Q: The target is the bacterial twitching motility protein PilT: MRYLIDTHAFLWCTINDERLSRKIIEIVENIDNEIFFSAVSGWEIAIKYQLGKLVLSAAPEIFITEQIENNQYTVLPITLLHALTTRELPLIHKDPFDRMLVAQSKIENLPILSNDSKLSEYDVDIIW

The starting minibinder is: DDERNRRLVDMAMRVAANEELKQELIREIRSRGKESIAEEAAHLMLFGLENGGDPSIFLLAAWDIAEKNGKEEEFVELMEELLEGILEEYEAQ

A model of the two together, with the target as the first chain:
Amino acid sequence: MRYLIDTHAFLWCTINDERLSRKIIEIVENIDNEIFFSAVSGWEIAIKYQLGKLVLSAAPEIFITEQIENNQYTVLPITLLHALTTRELPLIHKDPFDRMLVAQSKIENLPILSNDSKLSEYDVDIIW
Amino acid sequence: DDERNRRLVDMAMRVAANEELKQELIREIRSRGKESIAEEAAHLMLFGLENGGDPSIFLLAAWDIAEKNGKEEEFVELMEELLEGILEEYEAQ
């Protein structure tokens, strides 16, 4: 199966093992699954780190690259089509990072691994 | 603003690194209702606090929700109150 991991789920997978959602851990650790990490999540992490709202064990460039390599995530770039598709989304909330992930999920046909119930208000598949 | 943010995160990490203090934070959050968005955001941290891991990530998730609802300052003030209170009491022992 192919999945798109959202920013918070990505960070949660770096924390701890057995007490996170067993479903998400099993999905991410299953070598037969392809997990996509969006460039938009990298951008969000960089912003939150710069603002002092997030502490990482290394600079974001190093931390994210190591996690992508360790978990064999596939980086999903942002295309112009992804960006323009966000205009077609209902104005449920204004978070541009979430809206970009939803657009990518719809275009690339990727269910989103997320614990954010507000994303389920969009017409996309949410798994947690 | 960066300095205040880093201080809040540092306090959360210090509290969560000590099991006794972490349980006190859990109790303090639970003792409050969910009547404000800031209180609801703090309750979202309970899942992460109870399951371990890096508290800055749980804090970020709750913080983000408060910010999206226009209640960032209220959330930061609530968390400062809880964390400072716990750390001050610990140091007085």

All structures and outcomes here are computed, not measured, with each effect judged by comparing predicted interfaces.

Does the binder substitution E72R reduce how well it holds onto the target?

A: Yes, the predicted hold is reduced. E72, on the binder's fifth helix, forms a salt bridge with target K53, and with arginine there the binder cannot be placed reliably. Turning an attraction into a meeting of two positive charges is the likely cause. The starting design remains the current lead.

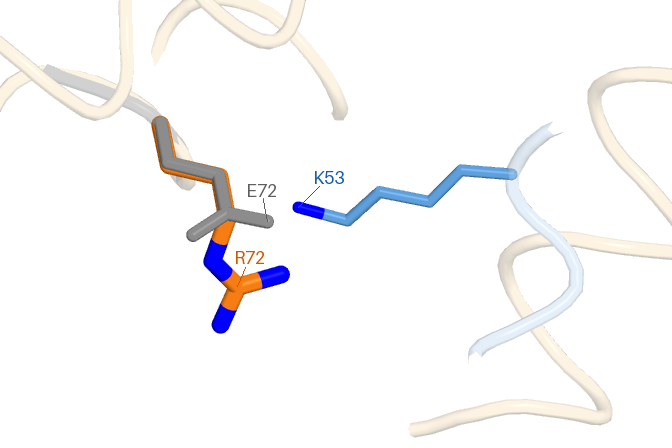
E72R is overlaid on the earlier pose beside target K53, with the old side chain in gray, the new one in orange and the target in blue. Here and below, any dashes link polar atoms that lie close in one sampled model; the text goes by what most predictions agree on, which may be fewer bonds.

Q: Does K68R sacrifice binding strength?

A: Yes, predicted strength falls. K68, on binder helix 4, rests against target D95 and forms salt bridges with D95 and D98. Arginine keeps the positive charge, so its bulkier tip may be the difficulty, but the mutant's position is too uncertain to tell.

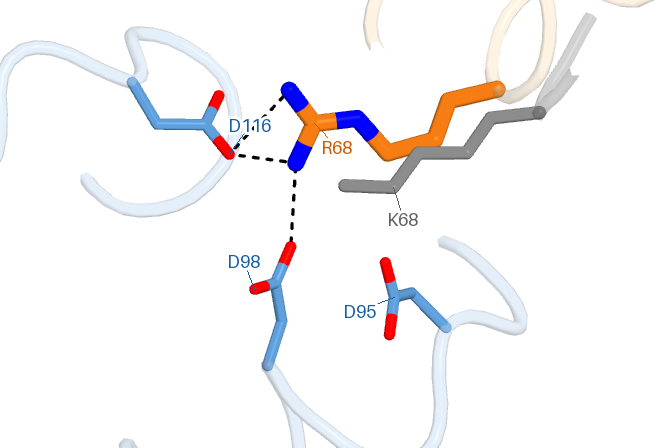
K68R is shown with target D95, D98 and D116.

Q: What does L60K do to the binder's affinity for the target?

A: It lowers the predicted affinity. L60, also on helix 4, nestles against target K48, K53 and L54, whereas the mutant has no dependable binding arrangement. Leucine can lie along the hydrocarbon stems of those lysines, while another lysine would probably repel their charged ends.

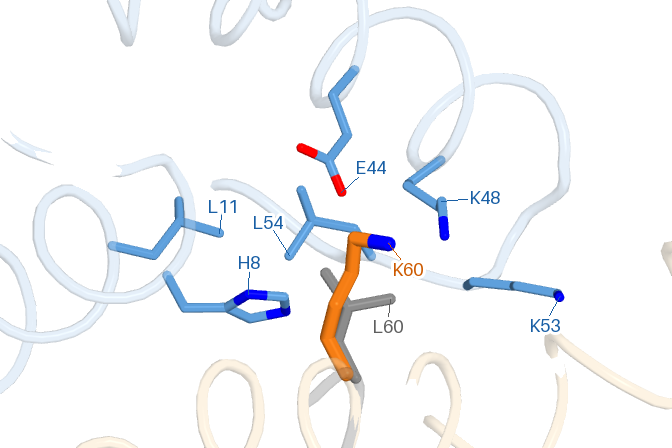
L60K is overlaid on the earlier pose among target residues including K48, K53 and L54.

Q: Does N51E loosen the binder's hold?

A: Yes, the modelled hold is looser. N51, on binder helix 3, lies against target R19. Glutamate might seem a natural partner for arginine, but the mutant's placement is unreliable, and the contacts do not explain the loss.

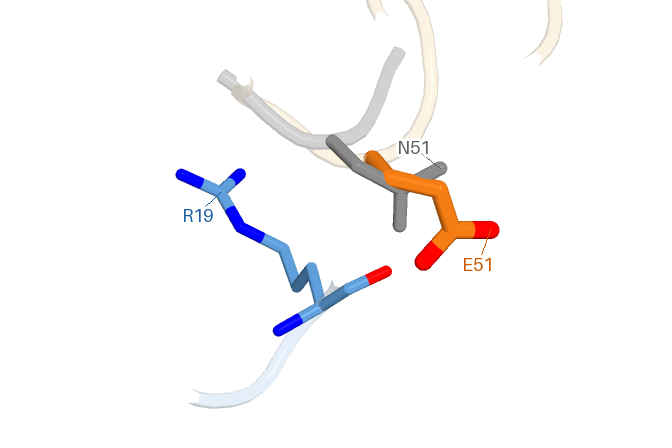
N51E is overlaid on the earlier pose next to target R19.

Q: Does A61Y cost any binding strength?

A: No, predicted strength improves greatly. A61, on helix 4, only grazes target H8 and W12. Tyrosine presses against both, reaches target N115 and hydrogen bonds to its backbone. The ring seems to fill a space that alanine leaves open, with a polar partner for its hydroxyl at the far end. This mutant becomes the current lead.

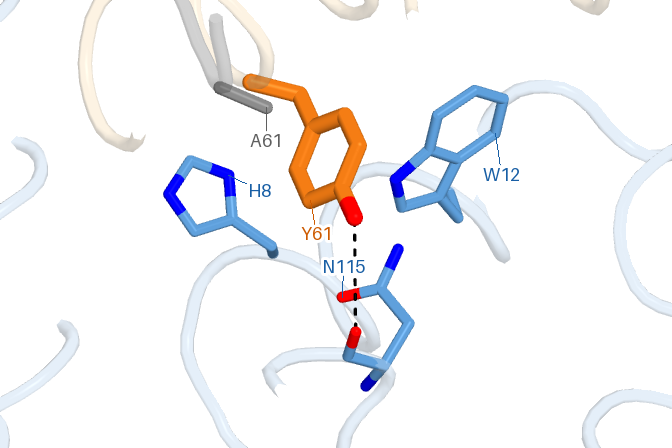
A61Y is shown with target H8, W12 and N115.

Q: With Y61 in place, what does N5E do to affinity?

A: It lowers the computed affinity sharply. N5, on binder helix 1, hydrogen bonds to the backbone of target L51 and touches G52 and K53. With glutamate, no trustworthy pose emerges. Asparagine's amide can donate a hydrogen bond to a backbone carbonyl and a charged glutamate side chain cannot, which may account for the drop.

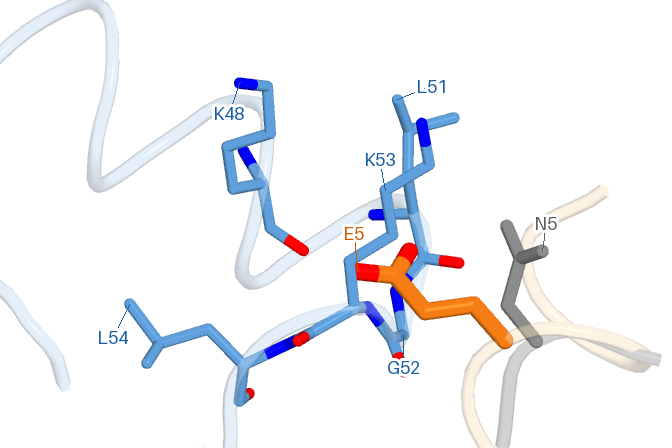
N5E is overlaid on the earlier pose near target L51, G52 and K53.

Q: Does K68D weaken the hold on the target?

A: Yes, the predicted hold weakens. In the current lead, K68 forms salt bridges with target D95, D98 and D116. Aspartate makes none of them and only brushes target H93, D95 and K118. Binder Y61 also loses its hydrogen bond to the target's N115 backbone. A short, negative side chain presumably suits this acidic patch poorly.

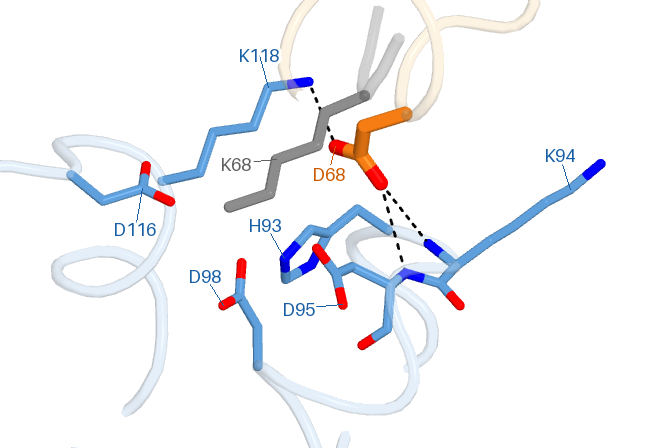
K68D is shown with target residues including H93, D95, D98, D116 and K118.

Q: Does a neutral substitution there, K68N, sacrifice strength?

A: Yes, modelled strength drops. Asparagine stays against target D95 and hydrogen bonds to it, but the salt bridges disappear. A neutral hydrogen bond apparently cannot replace lysine's reach and charge.

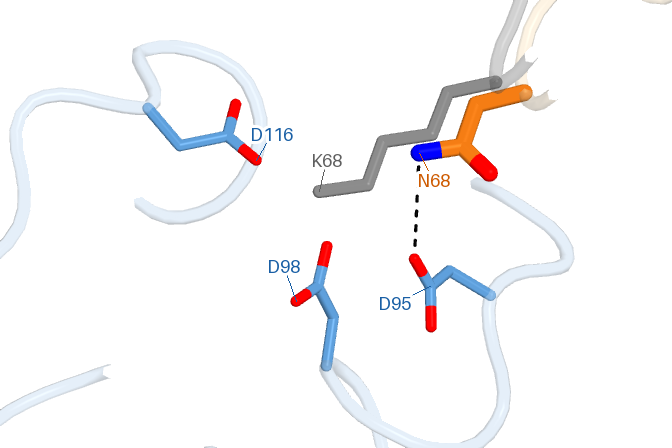
K68N appears beside target D95, D98 and D116.

Q: How does L44A affect affinity?

A: It raises the predicted affinity. Neither leucine nor alanine at this position on binder helix 3 makes a lasting contact with the target. Elsewhere, binder Y61 trades its packing against target N115 for a further hydrogen bond to that residue. The effect may be indirect, through how the binder's helices settle, though the contacts do not establish that. L44A joins A61Y in the current lead.

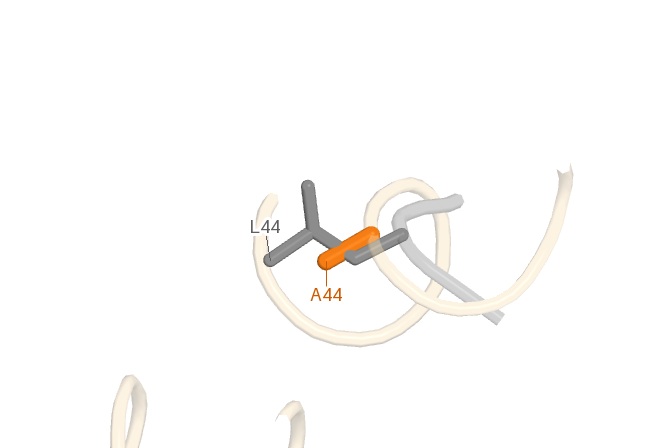
L44A is shown with no target residue near enough to draw.

Q: Does D64L reduce the binder's grip?

A: Yes, the predicted grip is much reduced. D64, on helix 4, touches and hydrogen bonds to target H8 and forms a salt bridge with K48, although it sits near the target's negative E44 and D95. Leucine can make neither polar bond, and the mutant's placement becomes uncertain. Those bonds appear to be worth more than relief from the nearby like charges.

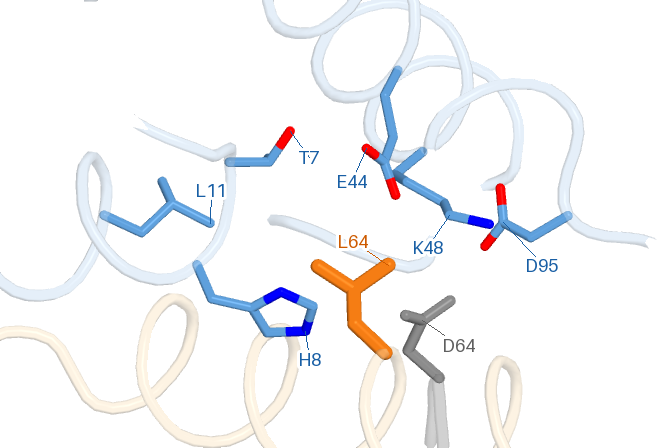
D64L is shown among target residues including H8, E44, K48 and D95.

Q: Does the more flexible methionine of D64M give up strength?

A: Yes, a great deal of predicted strength is lost. Methionine merely skims target E44, without the bonds to H8 and K48. Binder E67 picks up a salt bridge to target K48, but binder L60 loses contact with H8 and binder K68 loses its bridge to D95. Both hydrophobic substitutions suggest that this site needs a polar partner.

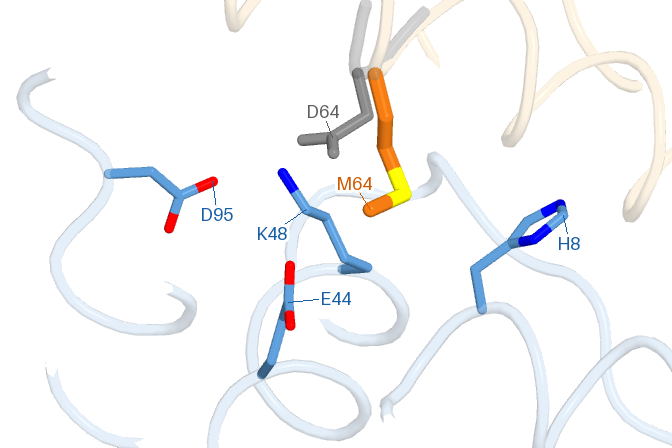
D64M appears with target H8, E44, K48 and D95.

Q: What does F58R do to affinity?

A: It lowers the expected affinity. F58, on helix 4, sits against a hydrophobic patch made of target W12, I15 and L20. Arginine keeps only a glancing contact with W12, and binder F47 loses touch with L20. Binder E67 gains a salt bridge to target K48, but that apparently does not repay the lost nonpolar packing.

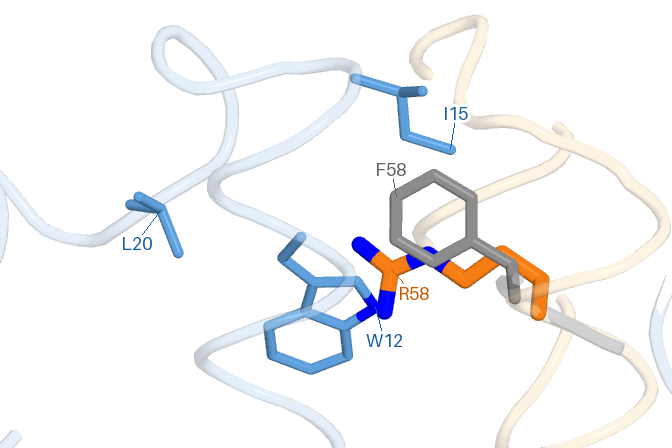
F58R is shown with target W12, I15 and L20.

Q: On the current lead, with A44 and Y61 present, does K68R reduce the hold?

A: Yes, the computed hold is reduced here too. Arginine still touches target D95 and keeps the salt bridges to D98 and D116, but it lacks lysine's bridge to D95. This suggests that the shape of the charged group matters as well as its sign.

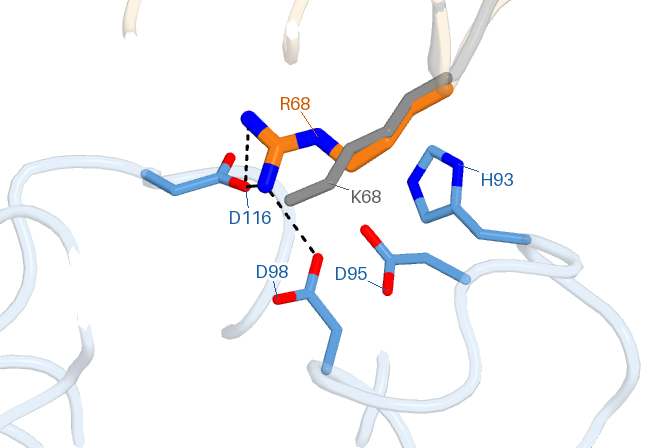
K68R appears with target H93, D95, D98 and D116.

Q: Does D54N sacrifice binding strength?

A: No, predicted strength improves. D54, in the binder loop before helix 4, hardly reaches target I15, whereas asparagine hydrogen bonds to the backbone of target V55. Binder S56 and Y61 also gain packing against target L54 and N115 respectively, and binder E67 forms a salt bridge with target K48. The amide probably supplies a donor that aspartate lacks, helping to seat the helix. The current lead now carries D54N as well.

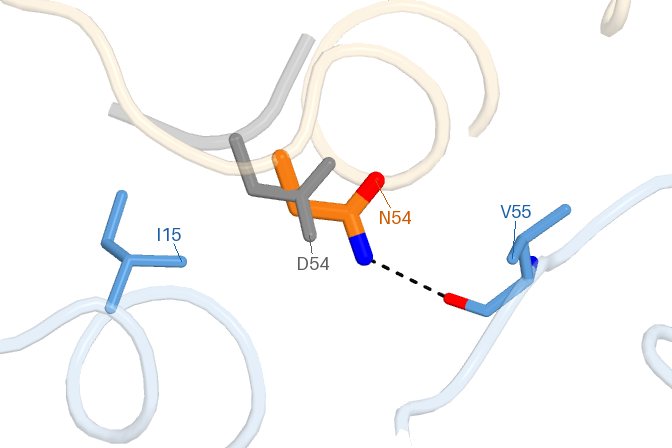
D54N is shown with target I15 and V55.

Q: What happens to affinity with N54H?

A: Predicted affinity falls steeply. Histidine leans on target I15 and makes a backbone hydrogen bond with N16, but the bond to V55 is gone. Binder I57 gains contact with target W12, while binder S56 and L60 lose theirs with target L54 and K53. The larger ring may draw this part of the binder away from the target's K53 to V55 loop.

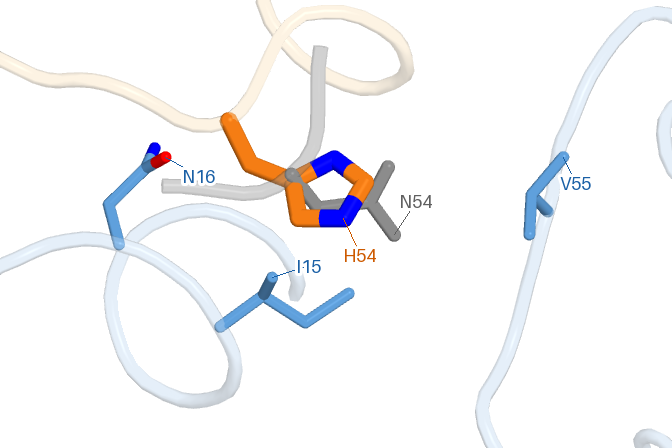
N54H is shown with target I15, N16 and V55.

Q: Does L60G loosen the hold?

A: Yes, the modelled hold is far looser. In the current lead, L60 fits among target H8, K48, K53 and L54, while glycine has only a faint contact with H8. The salt bridge from binder E67 to target K48 and the hydrogen bond from binder N69 to target K118 also vanish. Glycine likely leaves a cavity and may make the helix less stable.

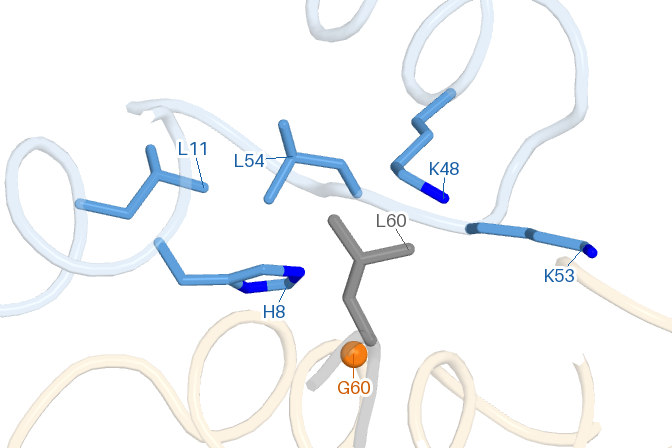
L60G appears among target H8, L11, K48, K53 and L54.

Q: Does K68H cost binding strength?

A: Yes, predicted strength declines. Lysine now lies against target D95 and bridges to D98 and D116. Histidine makes only marginal contact with target H93, K94 and D98, and binder E67 loses its bridge to target K48. Being shorter and mostly uncharged at neutral pH, histidine probably cannot engage the acidic patch as lysine does.

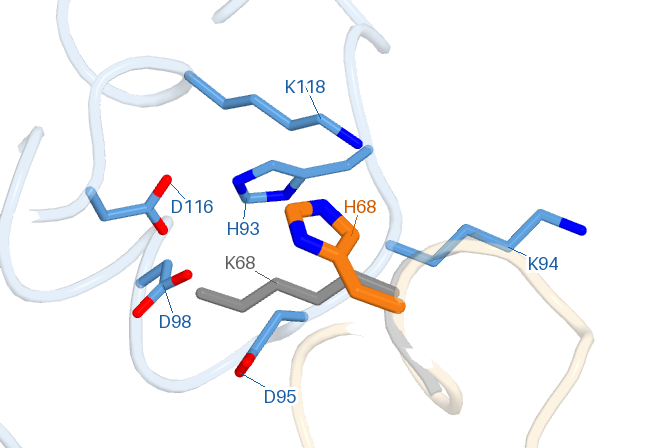
K68H is shown with target residues including H93, K94, D95, D98 and D116.

Q: What does N69R do to affinity?

A: Nothing meaningful; predicted affinity holds steady. N69, on helix 4, hydrogen bonds to target K118. Arginine instead puts a positive charge near that lysine, and the bridge from binder E67 to target K48 is lost. Both changes look unfavorable, so the contacts do not explain the tolerance. The current lead keeps N69.

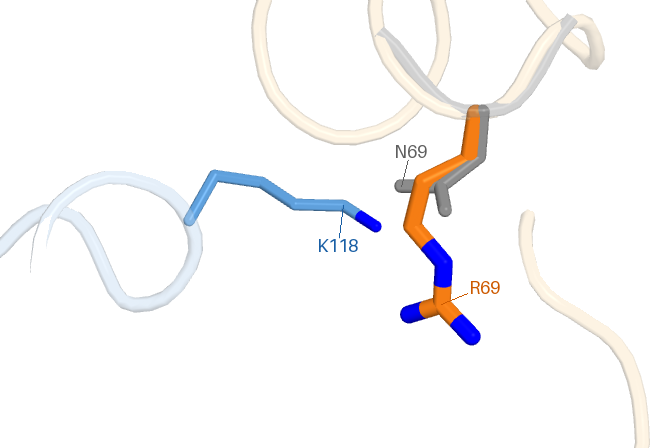
N69R appears beside target K118.

Q: Does V9I reduce how well the binder holds on?

A: Yes, the predicted hold is reduced. Valine and isoleucine at this helix 1 position both touch target K53, but in the mutant binder L60 loses its own contact with that lysine. The extra carbon may nudge K53 out of a snug fit.

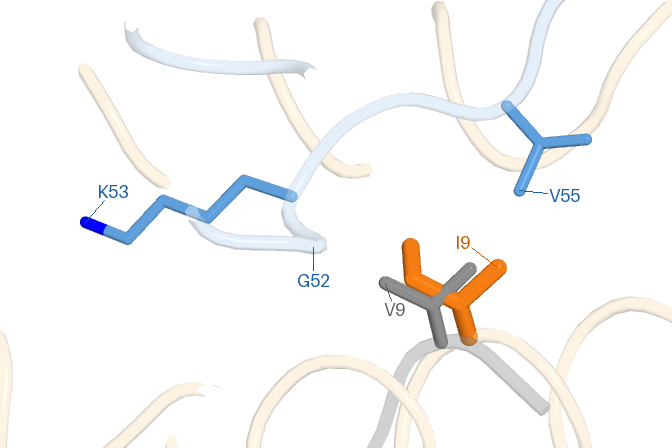
V9I is shown with target G52, K53 and V55.

Q: Which design ranks highest overall?

A: The one combining L44A, D54N and A61Y. Its predicted binding is far better than the starting design's, and its interface is modelled with confidence.

Its sequence is: DDERNRRLVDMAMRVAANEELKQELIREIRSRGKESIAEEAAHAMLFGLENGGNPSIFLLYAWDIAEKNGKEEEFVELMEELLEGILEEYEAQ

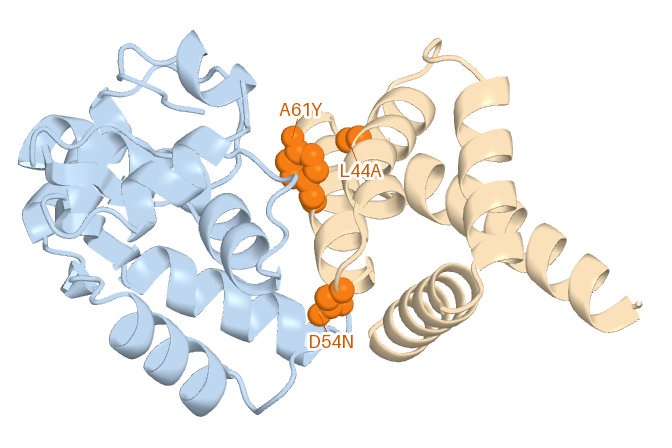
The whole final complex has the target in pale blue and the binder in pale orange, with the side chains from L44A, D54N and A61Y as orange spheres.

Q: What does this target want from a binder?

A: The predictions favor an interface built around binder helix 4, with a nonpolar stretch followed by a charged one. In the first, they favor tyrosine at 61 against target H8, W12 and N115, leucine at 60 against H8, K48, K53 and L54, and phenylalanine at 58 against W12. Binder F47 and I57 extend that surface, though no mutant tests them. In the charged stretch, they favor aspartate at 64 for target H8 and K48, and lysine specifically at 68 for the target's D95, D98 and D116 patch. On helix 5, glutamate at 72 pairs with target K53.

Small amides are preferred where the binder meets the target's backbone, with N5 bonding to target L51 and N54 to target V55. The predictions also prefer asparagine to glutamate at binder position 51, valine to isoleucine at 9, and alanine to leucine at 44, while position 69 tolerates arginine. They argue against positive charge at 58, 60 or 72, glycine at 60, hydrophobic replacements at 64, glutamate at 5, histidine at 54, and exchanging the lysine at 68, even for arginine.